# Mutations in a minibinder against aspartate kinase

The target, aspartate kinase from Pseudomonadota: MEPAAASSLAVNRDQAKVSVLGVPSQPGLASHILGTMARAHIEADVVVQNTGKDGKTDLSFTVRRNDSARTVELLRVQVLPALGARDVVADTGVCKISIAGTGTHSQVGTASKLFGALREDGIQAQMVSTAEACTSVLIDETQLAQALHTLYRAFGLDPQPAQAAGTTSEMRHNSGIGNVTEWPKVLPC

The starting design, a 64-residue minibinder: QKYIYHFGEPNKENESYKRYRKIYDSSSDEKREEIFSKYIQFFIDNDGFKSEEDRNKFVESIEQ

A model of the two together, with the target as the first chain:
């Protein structure tokens, strides 16, 4: 009688982490940096701002890997001198893992379970993002297999390689009904 | 965008799924761990299971 809970796990391997380091803290630094990128048609994902006690702020975000080099160059030319940042760096050795659709778990409970499982295997979460139905984390891509193994177990995900295929249009739905030809279903985040 | 997904309930009428379950459910705990490791590696190597062909390839790899 109770509705079935669904859990979804997705990995995005087309991400690079870009960080603008040591910006003297000032109003509008994030909007300046992200605005510069938007004018250059560079899409950013997962944005984290950290301000230290020294009055310096680091802004980190992810872009597509193919945008990594031009993002670094753009920001070094236009943002470093304008905002007084120390450096712009990129790391293409990361991937994003996202978990959504747990049905019976709070967002906090899902995030706690995710971090606990990764910690038990010594996998460091670099950036964390929580959206409405989705918790995402960046990890070192060399640890992807280990991360998937522990997360499948932690969330009770069954390894189901033989799920029936459905039509491509059904990839947007968050249920197994009608998905006789597709692996996997679309994750919302 | 390269995503690996896990969906909720499987399609129990799918022939690849039925073959997978027969192998998995009849396997020892040790064999099940080997199958799980192969599943994860196949998932990574192929960016998930995008087609019935992918699913058939995986099931064939564990049918030995």

The site on the target comprises a strand (S8 to N12) followed by R13, a helix face running from L144 to R153, and a long loop beginning at L157. The binder meets it with one strand, three helices and their connecting loops.

None of these binders has been made or tested, and all structures and binding effects are computed. Each variant is compared with the working design, the best one so far.

## R21→D

R21, in the binder's first helix, forms a salt bridge with target D158. Would R21→D be considered an affinity-maturing mutation?

Prediction: No, it is expected to erode affinity severely. The variant cannot be placed reliably on the target. Aspartate probably turns attraction to D158 into repulsion between like charges. The starting sequence remains the working design.

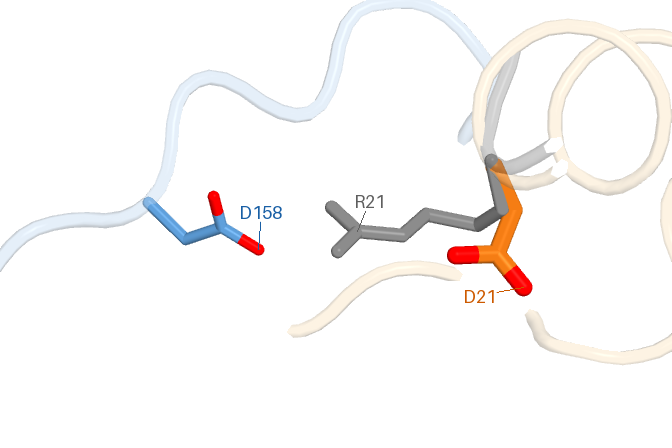
R21→D laid onto the earlier pose near target D158, with the old side chain gray, the new one orange and the target blue. In every panel, a dashed line is a polar contact in that particular model; only those that persist from model to model count as bonds in the text.

## Y39→F

Y39, in the binder's second helix, hydrogen-bonds to target Y152 and rests against it, P159, Q160 and P161. Is the Y39→F variant a weaker or stronger partner for the target?

Prediction: Stronger, it appears from the model. In a shifted pose, F39 still contacts Y152, P159 and Q160, while binder H6 gains a hydrogen bond to Y152. The ring seems to be the useful part, and removing the hydroxyl may spare the cost of burying a polar group. Y39→F joins the working design.

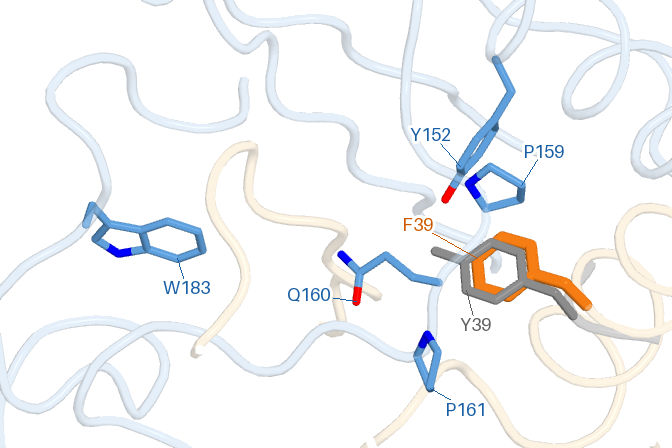
Y39→F with target Y152, P159, Q160, P161 and W183.

## F49→I

F49, in a binder loop, lies against target P161. Is the binder worse after F49→I than the working design is?

Prediction: Yes, it is predicted to bind worse. I49 makes no lasting contact with the target. Aromatic faces stack well on proline, and isoleucine, though hydrophobic, probably lacks the reach and flat shape to substitute.

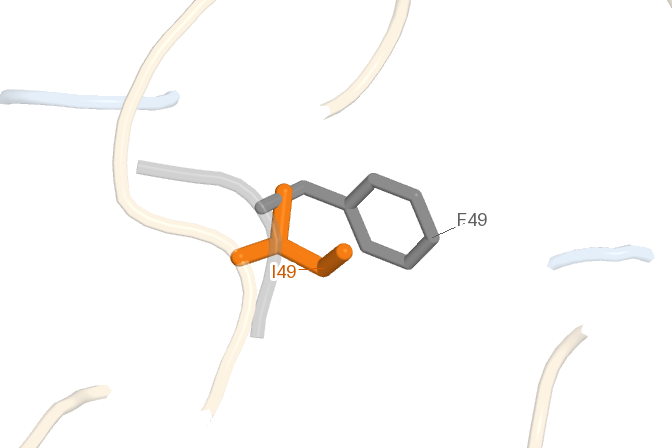
F49→I, with the old binder laid onto the new pose and no target residue near enough to draw.

## Y20→T

Y20, in the binder's first helix, lies along target P159, Q160 and P161 and hydrogen-bonds to the P159 backbone. What happens to binding if we go with Y20→T?

Prediction: Modelled binding gets much weaker, and no dependable pose emerges. Threonine retains a hydroxyl, but is probably too short to reach the same backbone or cover the prolines.

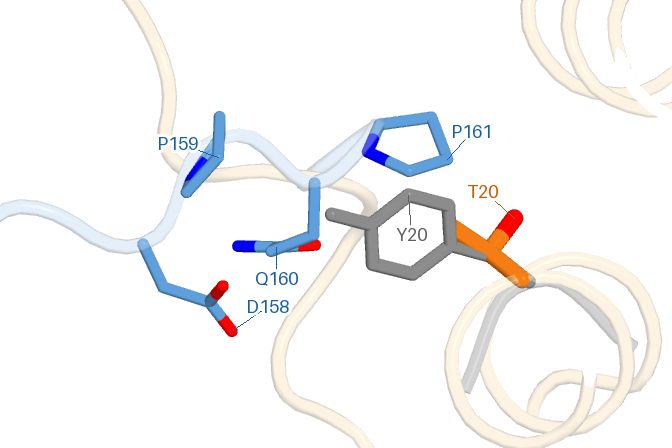
Y20→T laid onto the earlier pose, with target D158 through P161.

## E9→T

E9, in the loop after the binder's strand, only brushes target A6 and Q163. Is the interaction likely to be reinforced by E9→T?

Prediction: No, it is likely undermined. T9 grazes target E182 and W183 in a shifted pose, and binder H6 loses its hold on target Y152. Position 9's own contacts explain little, though a β-branched residue may alter the loop's shape.

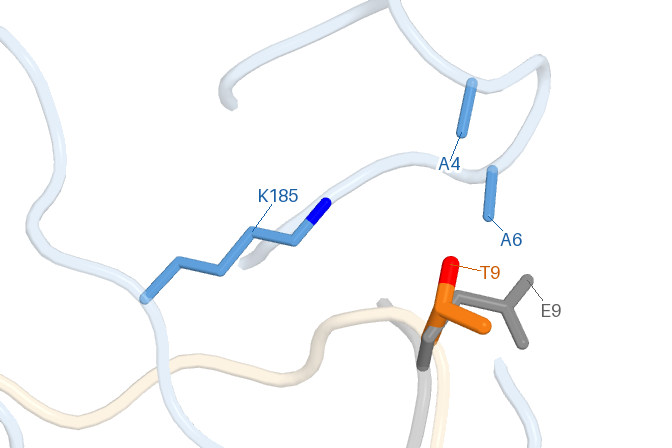
E9→T with target A4, A6 and K185.

## Y3→E

Y3, on the binder's strand, touches target A10, N12, K96 and P188 and hydrogen-bonds to K96. Is Y3→E likely to make the binder stickier toward the target?

Prediction: No, it is expected to be less sticky. The pose moves, and E3 touches only N12, forming no salt bridge with K96. Glutamate probably cannot replace the ring's broad surface, and it is also a poorer strand former.

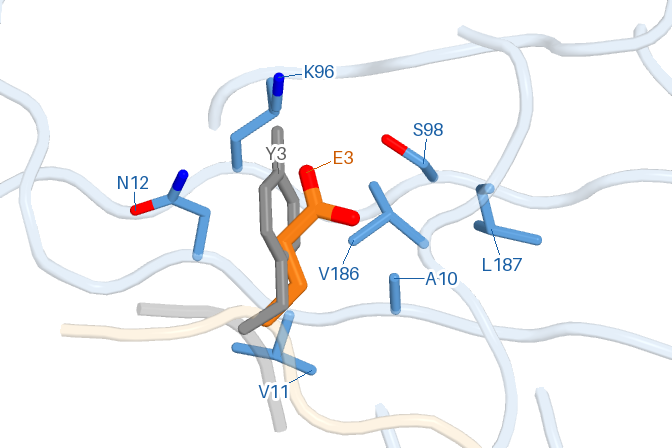
Y3→E with target residues including A10, N12 and K96.

## F43→Q

F43, in the binder's second helix, leans on target L148. Would F43→Q count as an affinity-maturing mutation?

Prediction: Yes, computed affinity rises greatly. Q43 hydrogen-bonds to target Y152, while binder H6 and F7 gain contacts with target D158 and Q163, respectively. An amide that partners the tyrosine hydroxyl seems more valuable here than another hydrophobic ring. The working design now carries Y39→F and F43→Q.

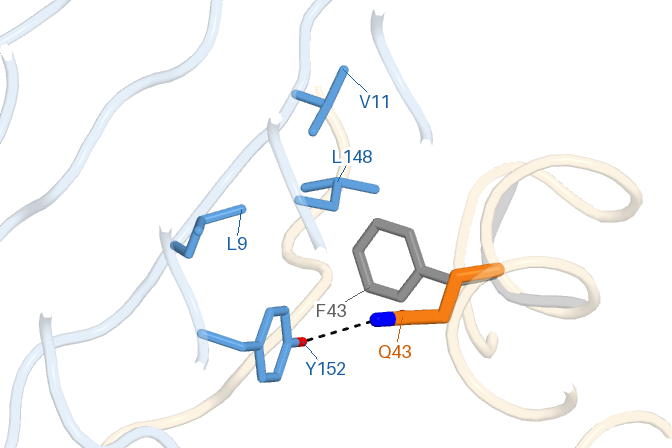
F43→Q with target L9, V11, L148 and Y152.

## H6→I

H6, on the binder's strand, pairs backbones with target L9, nestles against Y152, L157 and D158, and hydrogen-bonds to the D158 backbone. Is the H6→I variant a weaker or stronger partner?

Prediction: Much weaker, the model suggests. In a shifted pose, I6 keeps the pairing, contacts target L9, V11, L148 and Y152, and bonds to Y152 through its backbone. The new hydrophobic packing apparently cannot replace histidine's polar link to the target loop.

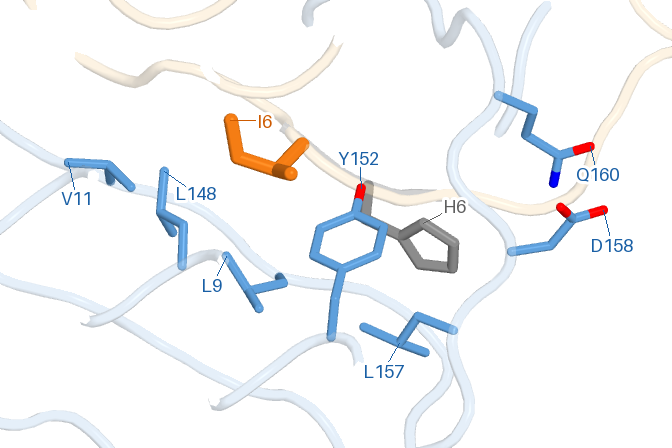
H6→I with target residues including L9, Y152, L157 and D158.

## Y17→I

Y17, in the binder's first helix, rests on target Q160. Does Y17→I leave a worse binder than the working design?

Prediction: Yes, it is predicted to bind far worse. I17 finds no stable partner, the pose changes, and binder H6 loses its pairing with target L9. The long aromatic side chain may brace the binder in an orientation that lets the strands meet.

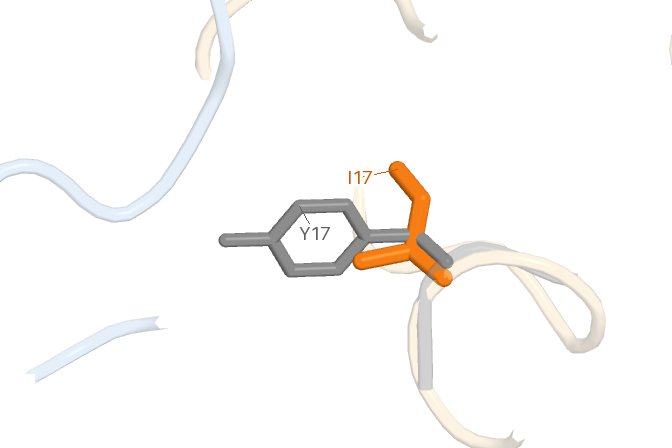
Y17→I, with the old binder laid onto the new pose and no target residue within drawing range.

## E33→L

E33, in the binder's second helix, makes a salt bridge with target R153. What happens to binding with E33→L?

Prediction: Binding is expected to weaken sharply, and the complex has no trustworthy pose. Leucine offers arginine neither a countercharge nor a side-chain hydrogen bond, which suggests that the salt bridge helps locate this helix.

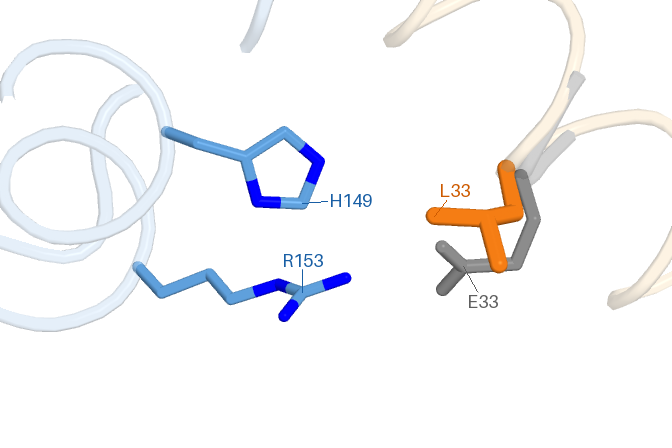
E33→L laid onto the earlier pose, with target H149 and R153.

## F36→Y

F36, in the binder's second helix, sits among target H149, Y152, R153 and P159. Is F36→Y likely to reinforce the interaction?

Prediction: No, it likely undermines it. Y36 hydrogen-bonds to the target L157 backbone and keeps Y152 and P159, but leaves H149 and R153. Binder Y20 also loses its bond to P159. Accommodating the hydroxyl seems to cost more than the new bond returns.

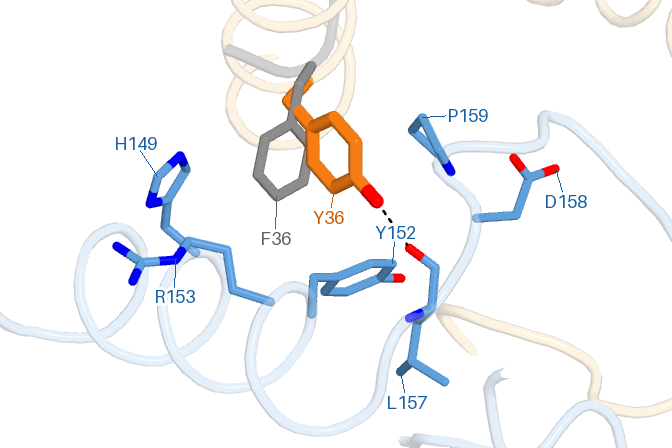
F36→Y with target H149, Y152, R153 and L157 through P159.

## F36→A

The same binder ring, F36, bridges the target's helix and P159 in its loop. Is F36→A likely to make the binder stickier?

Prediction: No, it is modelled as less sticky. A36 reaches only P159, and binder Y20 and Q43 lose their hydrogen bonds to target P159 and Y152. Together with the tyrosine variant, this suggests a space suited to a large, wholly nonpolar side chain.

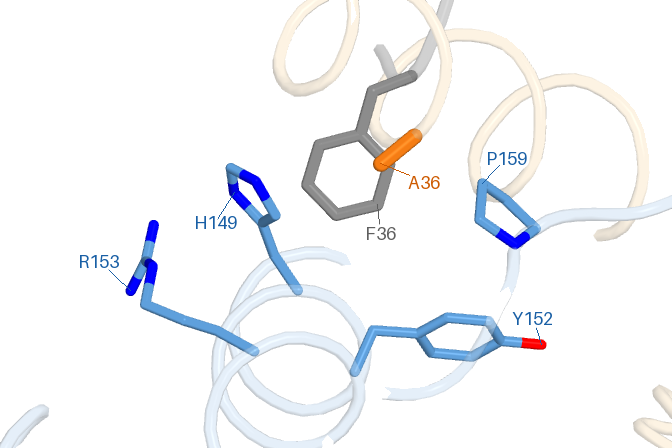
F36→A with target H149, Y152, R153 and P159.

## K50→Q

K50, in a binder loop, shares a backbone-to-backbone hydrogen bond with target E182. Would K50→Q be considered affinity-maturing?

Prediction: No, computed affinity stays roughly flat. Q50 only skims E182, so neither the backbone bond nor the positive charge appears to contribute much. The working design keeps K50.

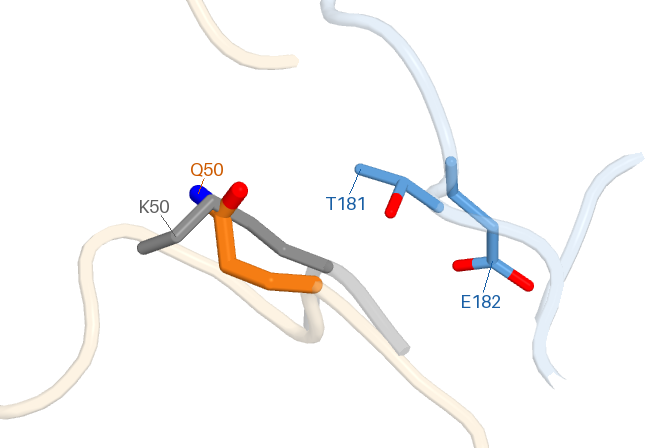
K50→Q with target T181 and E182.

## E9→Y

In the current working design, binder loop residue E9 pairs backbones with target A165. Is the E9→Y variant a weaker or stronger partner?

Prediction: Far weaker, as modelled. The pose shifts, Y9 hardly reaches target W183, and binder H6 leaves target Y152, L157 and D158. A backbone bond does not itself require glutamate, so, as with threonine, the cause may be a change in loop conformation.

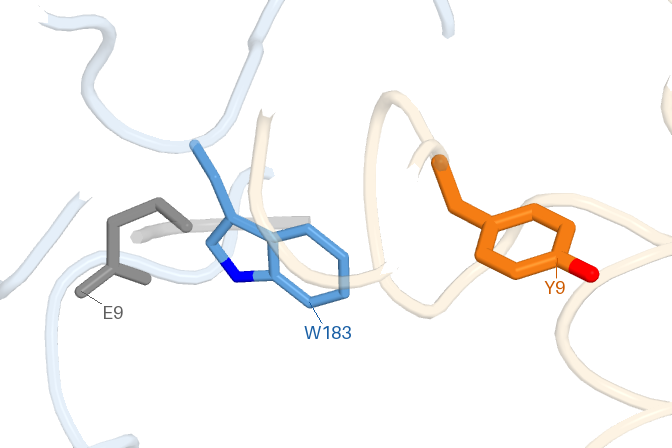
E9→Y near target W183, with the old binder laid onto the new pose.

## Y20→M

In the binder's first helix, Y20 still covers target P159 through P161 and bonds to the P159 backbone. Is the binder worse after Y20→M than the working design?

Prediction: Yes, it is expected to bind much worse. The binder repositions, with M20 against target W183. Neither a flexible hydrophobic chain nor the small, polar threonine substitutes, suggesting that this position needs tyrosine's ring, its far-reaching hydroxyl, or both.

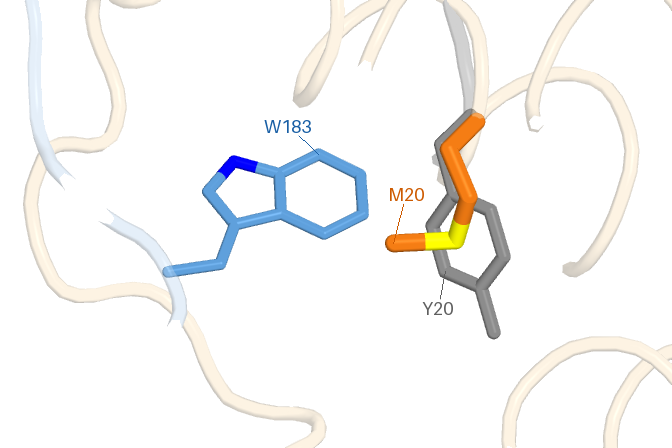
Y20→M near target W183, with the old binder laid onto the new pose.

## N11→Y

N11, in a binder loop, lies against target Q163 and hydrogen-bonds to it through backbone and side chain. What happens to binding if we choose N11→Y?

Prediction: Computed binding gets far weaker. Y11 meets target E182 in an altered pose, and binder H6 loses its pairing with target L9. The compact amide probably fastens the loops together at a spacing that tyrosine cannot match.

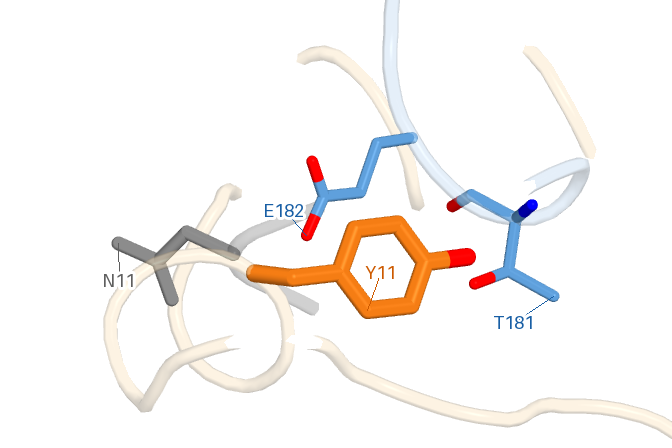
N11→Y near target T181 and E182, with the old binder laid onto the new pose.

## R55→F

R55, in the binder's third helix, contacts target P161 and A162 and forms a salt bridge with E182. Is the interaction likely to be reinforced by R55→F?

Prediction: No, it is likely undermined. F55 settles on target P159 through P161 as the pose shifts, and binder E9 loses its bond to target A165. Arginine supplies both packing and charge, and the ring apparently replaces only the packing.

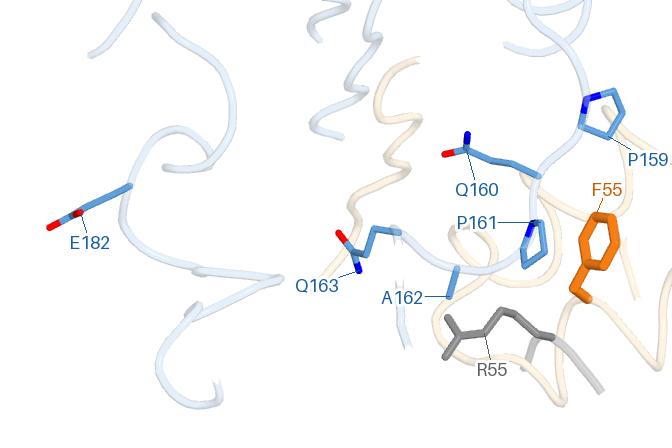
R55→F with target P159 through Q163 and E182.

## G8→L

G8, in the loop just past the binder's strand, hydrogen-bonds through its backbone to target S8. Is G8→L likely to make the binder stickier?

Prediction: No, it is predicted to be much less sticky. L8 merely grazes target W183, while binder H6 and F7 lose their packing against target D158 and Q163. Glycine may permit a turn or close approach that leucine obstructs.

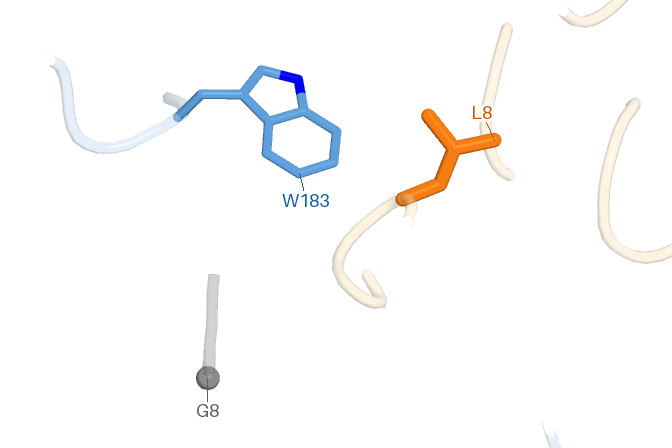
G8→L near target W183, with the old binder laid onto the new pose.

## The resulting design

The best design carries Y39→F and F43→Q. Its interface is modelled with confidence, and it is predicted to bind far better than the start.

Its sequence: QKYIYHFGEPNKENESYKRYRKIYDSSSDEKREEIFSKFIQFQIDNDGFKSEEDRNKFVESIEQ

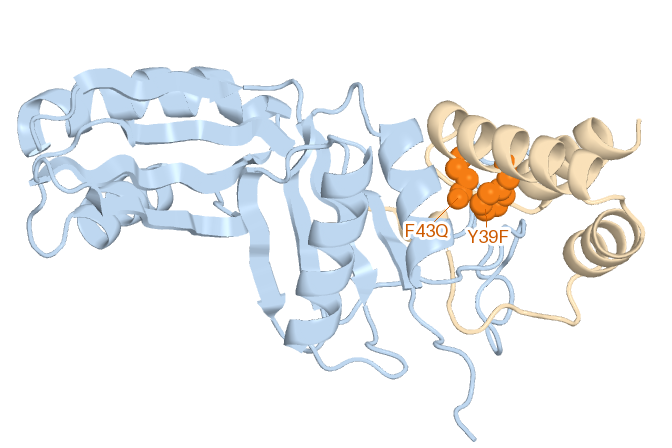
The final complex, with the target pale blue, the binder pale orange and the side chains from Y39→F and F43→Q as orange spheres.

## What this target wants from a binder

The predictions favor aromatic side chains along the target's P159 to P161 stretch: tyrosine at binder positions 17 and 20, and phenylalanine at 36, 39 and 49. Polar groups are favored where they have a well-placed partner, with binder H6 at the target's D158 backbone, N11 at target Q163, and Q43 at target Y152.

The predictions also favor complementary charges, pairing binder R21, E33 and R55 with target D158, R153 and E182, respectively. The binder's strand and following loop do best with Y3, G8 and E9 retained, whereas position 50 tolerates glutamine.

The mutations to avoid, on these predictions, are those that break the salt bridges, strip the rings from the target loop, or put bulky or branched residues into the loop after the binder's strand. A new hydrogen bond is no guarantee of improvement either: Q43 gains one and is favored, while Y36 gains one at the expense of neighboring contacts and is not.